# Shaping a nanobody to a DUF3263 protein

The target, a DUF3263 domain-containing protein from Ilumatobacteraceae, presents a mostly helical site where tryptophans and leucines lie among arginines and acidic residues. A binder must cover the nonpolar surface while accommodating the charges beside it.

Target sequence: MLSERHAAMLDFERSWWSNEEPRDQVVRARFQCSPEEYHAELAAVLADPDALGHDPLVVRRLKRLRLRARKLRIDRDATAGSGDTGPA

Starting nanobody: QVQLVESGGGLVQAGGSLRLSCAASGSILLILKMGWYRQAPGKERELVAAINIDGITKYADSVKGRFTISRDNAKNTVYLQMNSLKPEDTAVYYCNFDALTSVPGGIYVRDYWGKGTPVTVSS

Computed backbone of the complex, before any changes:
Amino acid sequence: MLSERHAAMLDFERSWWSNEEPRDQVVRARFQCSPEEYHAELAAVLADPDALGHDPLVVRRLKRLRLRARKLRIDRDATAGSGDTGPA
Amino acid sequence: QVQLVESGGGLVQAGGSLRLSCAASGSILLILKMGWYRQAPGKERELVAAINIDGITKYADSVKGRFTISRDNAKNTVYLQMNSLKPEDTAVYYCNFDALTSVPGGIYVRDYWGKGTPVTVSS
């Protein structure tokens, strides 16, 4: 079962767009952690199978955005010459 | 690393217009939100306008109909067109990006802030 804290994190992610305060300020005040710590914990929440049951729309959206960012990172690393694409 | 570079602030008479811009330089993977906040002396920082990754906008009630936020995704740039300016709009304006960023250990949401650009609207 998802903890109250982890459920509150998903509820925040669902509504944060409509929040007038900056995201970093809300994370520090509401969750008492740094933005980096919050994001690492959010990644753990998304890996929890109970998260999908709590809010399937926000979980699927966040997973899609993280996947999209991973693909962009892979493309960036490939153009930086880390593979066999350099001079032949 | 990532820098936000603001331009377009200054002194203008009431009723006038200014256009602010803010461009991100450096390595950003995916921008989730771009926005403008402002802070007048003795007041709390407040949201002025925001635009999300889907192009949906939000405005403070005090600026609706006068200000327009827009973005250029190819340039990682956000704009704020400020029309019908009032003395009450006098503040330092800050741009803010929320973005997924690659760091050691993973991909994290990072918040980036500009240094602020002063806007003064004289009566």

All structures and binding outcomes here are computed, and none is measured. Numbering is sequential along each chain, with no antibody scheme applied. Each variant carries replacements in the nanobody and is compared with the parent sequence, the best design up to that point.

## 1. L32F

Leu32 in CDR1 rests against target Leu65. Next to the parent sequence, the L32F variant is predicted to bind worse and is set aside. The ring adds target Trp16, but binder Leu29, Leu30 and Leu100 each lose a contact with the helix bearing Leu65, suggesting that the extra bulk displaces its neighbors.

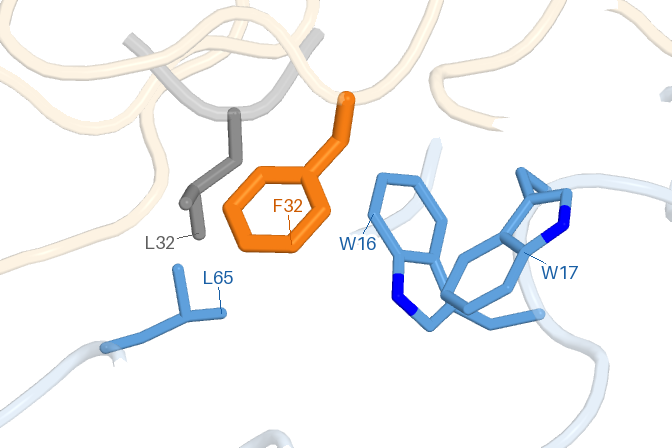
L32F with target Trp16, Trp17 and Leu65, showing the old side chain in gray, the new in orange and target residues in blue. These views use one predicted model apiece and draw its polar contacts as dashes; some don't hold up in repeat predictions, and the text doesn't count them.

## 2. L29M, I51F, V109S and D111W

Leu29 in CDR1 touches target Ala69, Leu72 and Arg73, while Ile51 in CDR2 grazes Trp17. In CDR3, Val109 meets target Arg23 and His39, and Asp111 meets Asp24.

The set appears inconsequential for predicted binding and is not kept. Trp111 spreads over target Arg23, Asp24, Val27 and Pro35, and Met29 shifts toward Arg76, but Ser109 and Phe51 contribute little contact. Gains and losses may cancel.

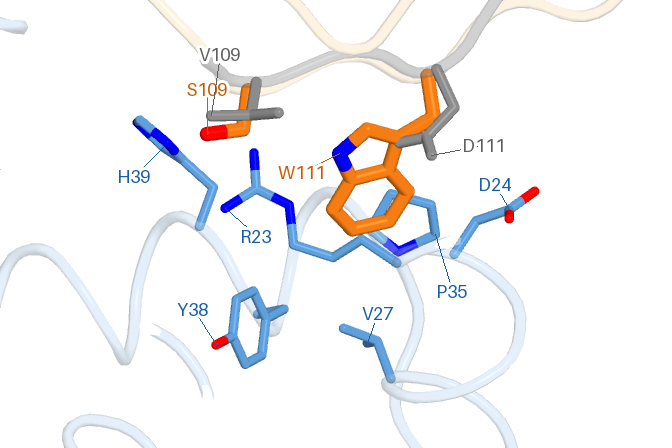
D111W and V109S with target Arg23, Asp24, Val27, Pro35, Tyr38 and His39.

## 3. N52D, L100M, G106A and I107V

Asn52 in CDR2 lies on target Trp17. In CDR3, Leu100 touches target Leu65 and Ala69, Gly106 brushes Arg73, and Ile107 covers Ala69, Arg70 and Arg73.

With these introduced, predicted affinity holds steady, and the parent sequence stays. Met100 adds target Arg66, while Val107 trades its packing for a backbone hydrogen bond to His39, possibly an even exchange overall.

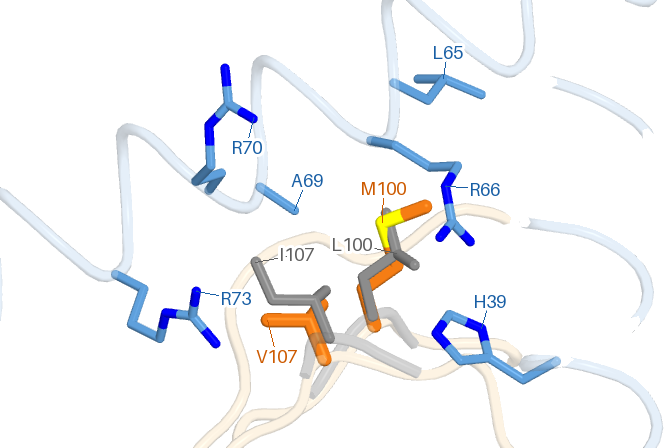
I107V and L100M with target His39, Leu65, Arg66, Ala69, Arg70 and Arg73.

## 4. L100F

Here Leu100, over target Leu65 and Ala69, is replaced alone. The L100F variant is predicted to bind better and becomes the parent sequence. Phenylalanine keeps those partners and reaches target Arg66, while binder Tyr108 gains a hydrogen bond to Glu36. Methionine also reaches Arg66, so the advantage may lie in how a broad, rigid ring fits the helix.

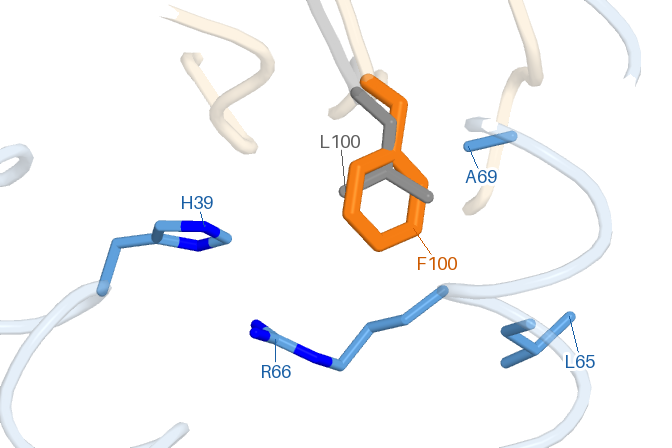
L100F with target His39, Leu65, Arg66 and Ala69.

## 5. A50V, N52D, K58S and S102P

In CDR2, Ala50 grazes target Trp17, Asn52 rests on it, and Lys58 touches Trp17 and Ser18, hydrogen bonding to the latter's backbone. Ser102 in CDR3 hydrogen bonds to target Arg73.

The combination appears detrimental to predicted binding and is dropped. Asp52 exchanges Trp17 for a salt bridge with target Arg61, Ser58 loses stable contact, and Pro102 lacks serine's hydrogen bond. These losses may outweigh the new charge pair.

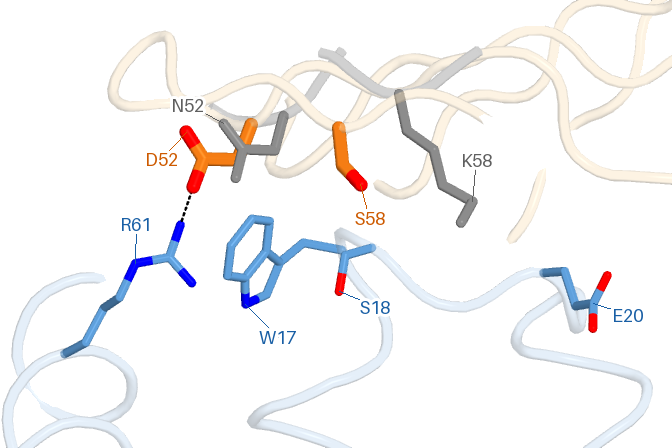
K58S and N52D with target Trp17, Ser18, Glu20 and Arg61.

## 6. K33R

Lys33 in CDR1 lies against target Trp16 and Trp17. With K33R introduced, predicted affinity rises, and the replacement is carried forward. Arginine preserves that packing and hydrogen bonds to the backbone of target Trp17 and Asn19. Its guanidinium group probably suits the carbonyls exposed where the helix gives way to a loop.

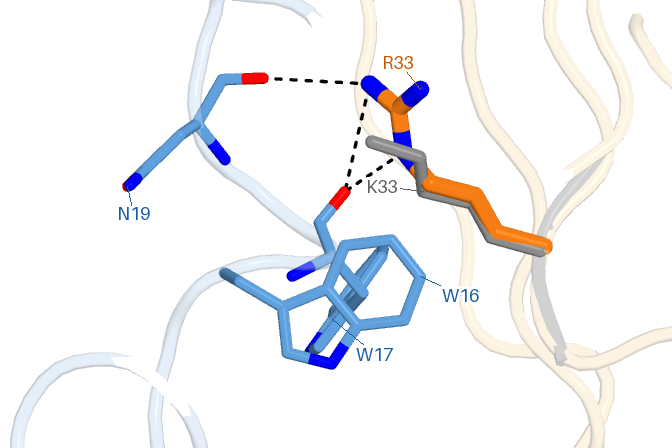
K33R with target Trp16, Trp17 and Asn19.

## 7. L29Q

Leu29 now sits on target Leu72 and Arg73. Compared with the parent sequence, the L29Q variant is expected to bind worse and is not retained. Glutamine gains a hydrogen bond to the Arg73 backbone but leaves Leu72, apparently a poor return for giving up a nonpolar side chain.

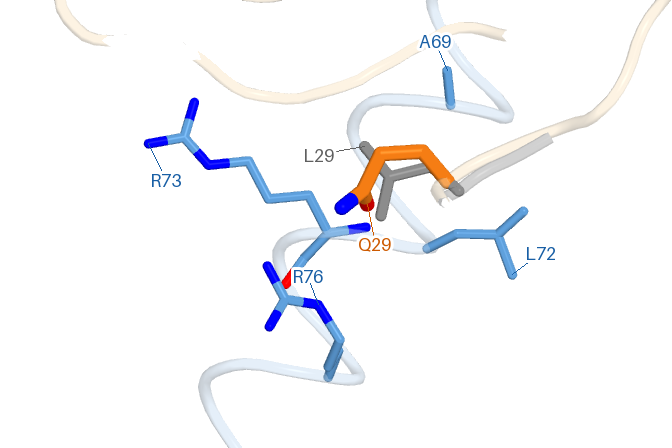
L29Q with target Ala69, Leu72, Arg73 and Arg76.

## 8. R33T

Arg33 covers target Trp16 and Trp17 and bonds to the adjoining backbone. R33T appears detrimental to computed binding, so arginine stays. Threonine touches only Trp16, and binder Leu32 and Asp98 lose contact with that ring. It is probably too short to reach the backbone carbonyls.

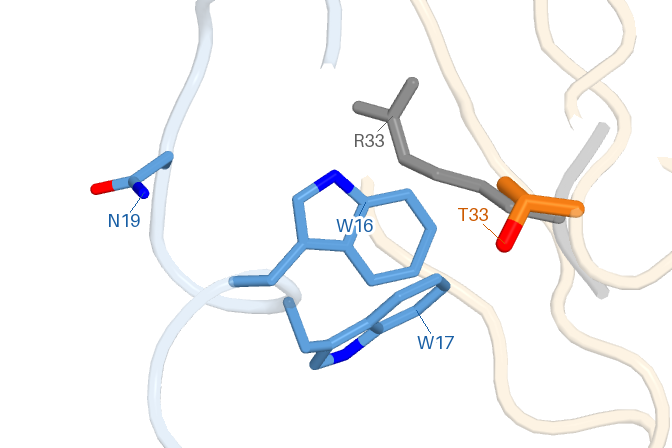
R33T with target Trp16, Trp17 and Asn19.

## 9. K58N

Lys58 runs alongside target Trp17 and Ser18. With K58N introduced, predicted affinity falls, and lysine is retained. Asparagine only skims Ser18, suggesting that lysine's long hydrocarbon chain supplies useful packing in this parent sequence.

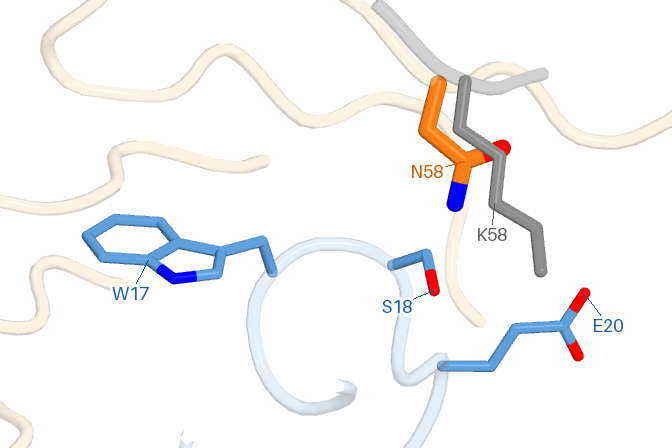
K58N with target Trp17, Ser18 and Glu20.

## 10. S102F

Ser102 touches target Arg73 and hydrogen bonds to it. The S102F variant is predicted to bind about as well as the parent sequence and is not adopted. The ring leans on Arg73 without the hydrogen bond, so that bond is either dispensable or offset by packing.

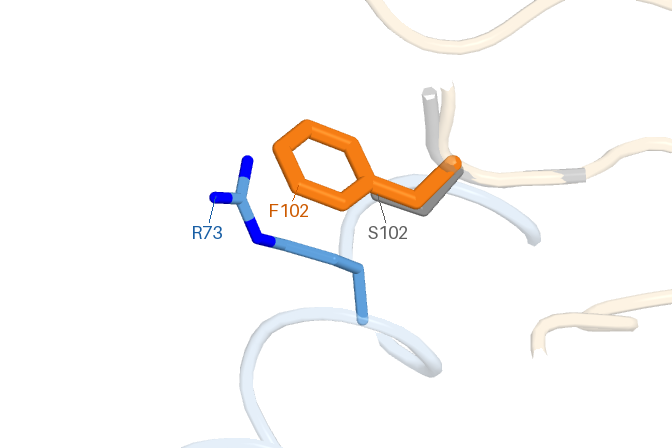
S102F with target Arg73.

## 11. L29I, L32I, K58N and S102R

Leu29 contacts target Leu72 and Arg73, Leu32 bridges Trp16 and Leu65, Lys58 meets Trp17 and Ser18, and Ser102 bonds to Arg73.

Together the replacements appear strongly detrimental to predicted binding and are discarded. Ile29 broadens its contacts, and Arg102 pairs with target Asp77, though close to the positive Arg73. Ile32 leaves Leu65 for Trp17, which binder Arg33, Ile56 and Asn58 no longer touch. Disruption around this tryptophan may explain the decline, but no single replacement can be blamed.

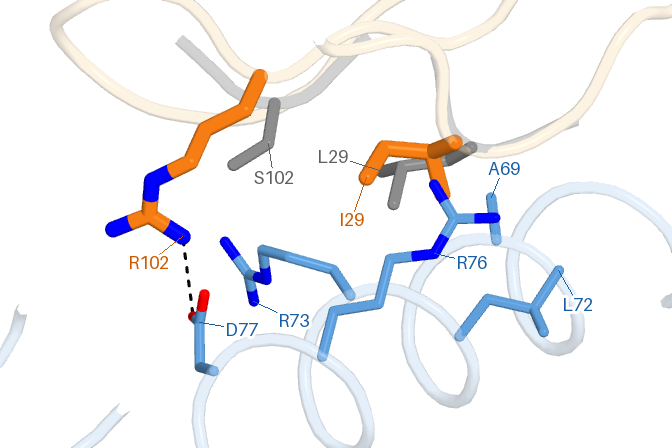
L29I and S102R with target Ala69, Leu72, Arg73, Arg76 and Asp77.

## 12. D111N

Asp111 touches target Asp24 and makes a backbone hydrogen bond to it, despite their like charges. With D111N introduced, expected affinity is essentially unchanged, and aspartate stays. Asparagine removes the repulsion but hardly reaches target Pro22 or Asp24, so the relief may be offset by lost contact.

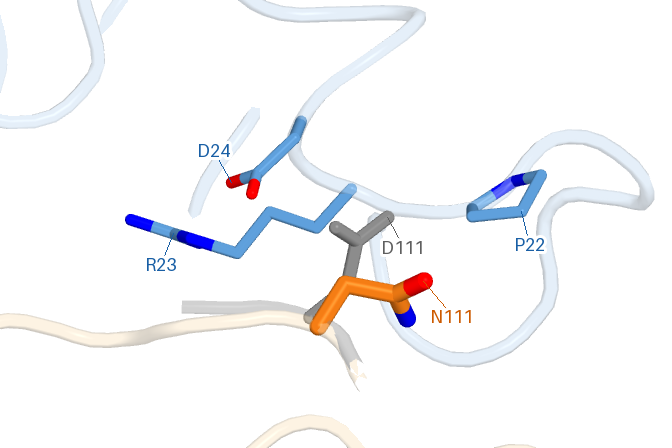
D111N with target Pro22, Arg23 and Asp24.

## 13. N52T, D98N, S102R and V109L

Asn52 rests on target Trp17. In CDR3, Asp98 touches target Trp16 and Arg23, Ser102 bonds to Arg73, and Val109 meets Arg23.

This variant is predicted to bind better than the parent sequence, and all four replacements are carried forward. Thr52, Asn98 and Leu109 keep their predecessors' partners, while Arg102 lies along target Arg73 and forms a salt bridge with Asp77. Binder Arg110 also pairs with target Glu36. These bridges may help, but S102R also appears in the much poorer variant 11, so credit belongs to the set.

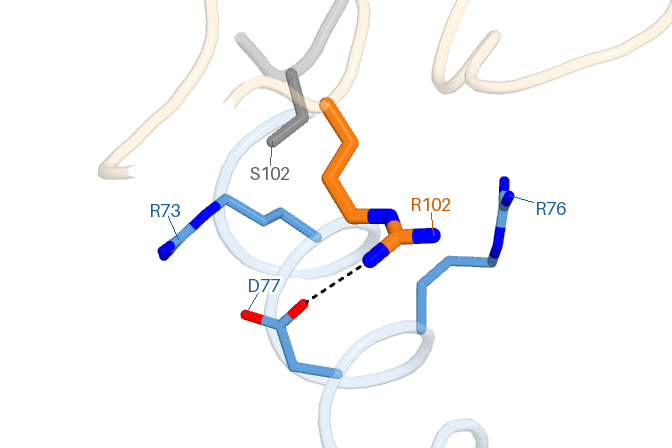
S102R with target Arg73, Arg76 and Asp77.

## 14. F100L

Phe100 now spans target His39, Leu65, Arg66 and Ala69. F100L appears severely detrimental to predicted binding, so phenylalanine stays. Leucine only grazes Leu65 and Ala69, binder Gly106 loses its bond to target Arg73, and binder Tyr108 leaves His39. The ring probably braces the surrounding CDR3 loop.

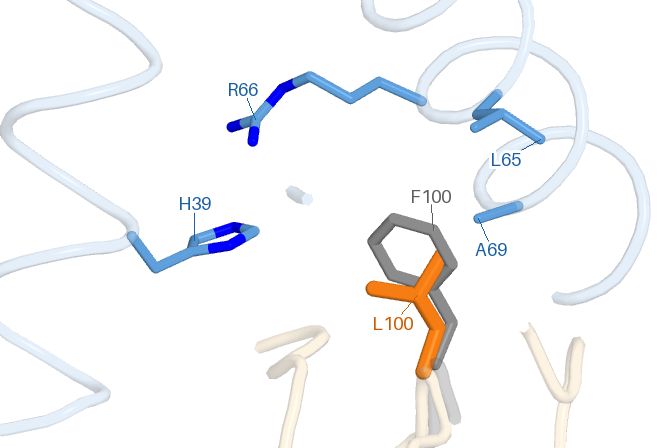
F100L with target His39, Leu65, Arg66 and Ala69.

## 15. K58N

In the current parent sequence, Lys58 touches only target Ser18. With K58N introduced, predicted affinity holds steady, and the replacement is not adopted. Asparagine again skims Ser18. Unlike in variant 9, lysine has no Trp17 contact to lose, which may explain the difference.

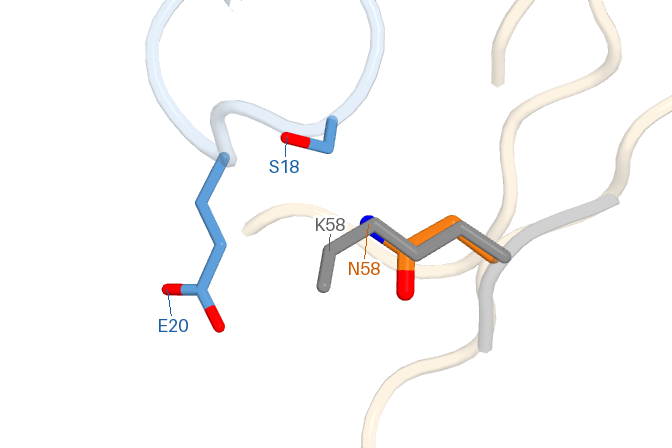
K58N with target Ser18 and Glu20.

## 16. F100L, L109V, R110L and D111S

In CDR3, Phe100 spans target His39, Leu65, Arg66 and Ala69, Leu109 touches Arg23, Arg110 pairs with Glu36, and Asp111 bonds to Arg23 and Asp24.

Next to the parent sequence, this variant is predicted to bind far worse and is dropped. Leu100 loses target His39 and Arg66, and Leu110 cannot form the salt bridge, although Val109 gains His39 and Ser111 still holds Asp24. F100L alone causes a large predicted loss, so the roles of the others remain unresolved.

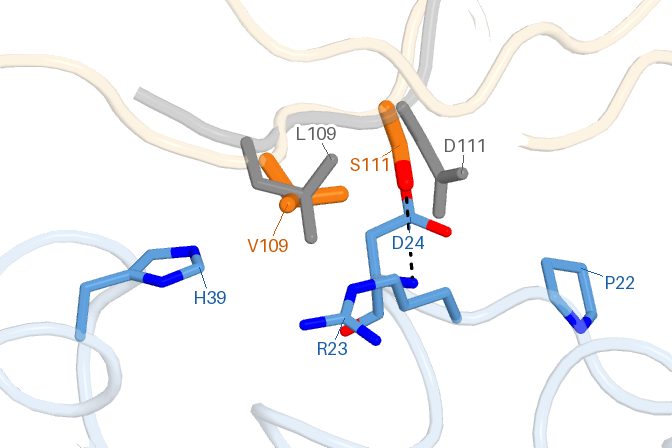
D111S and L109V with target Pro22, Arg23, Asp24 and His39.

## The resulting design

The best design is variant 13, carrying K33R, N52T, D98N, L100F, S102R and V109L. It is predicted to bind far better than the starting nanobody, with a confidently modelled interface.

Final sequence: QVQLVESGGGLVQAGGSLRLSCAASGSILLILRMGWYRQAPGKERELVAAITIDGITKYADSVKGRFTISRDNAKNTVYLQMNSLKPEDTAVYYCNFNAFTRVPGGIYLRDYWGKGTPVTVSS

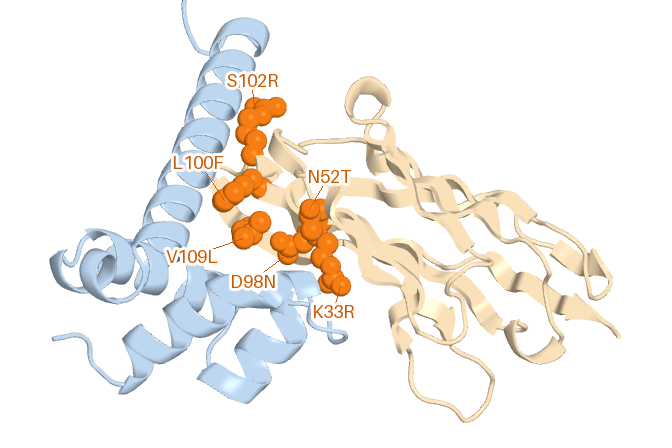
The whole final complex, with the target in pale blue, the binder in pale orange and side chains that differ from the start as orange spheres.

## What this target wants

The predictions most clearly favor phenylalanine at binder position 100, reaching from target His39 to Leu65, Arg66 and Ala69, and arginine at 33, covering Trp16 and bonding to the backbone of Trp17 and Asn19. They also favor leucine at binder positions 29 and 32, against target Leu72 and Leu65 respectively.

The best model includes salt bridges from binder Asp54, Arg102 and Arg110 to target Arg61, Asp77 and Glu36, though none is tested in isolation. Binder positions 102 and 111 tolerate some change, and lysine at 58 seems to matter when it reaches target Trp17.

The predictions argue against shrinking the side chain at 33 or 100, an aromatic ring at 32, and a polar amide at 29. New hydrogen bonds or salt bridges are not reliably favored when they come at the expense of existing packing.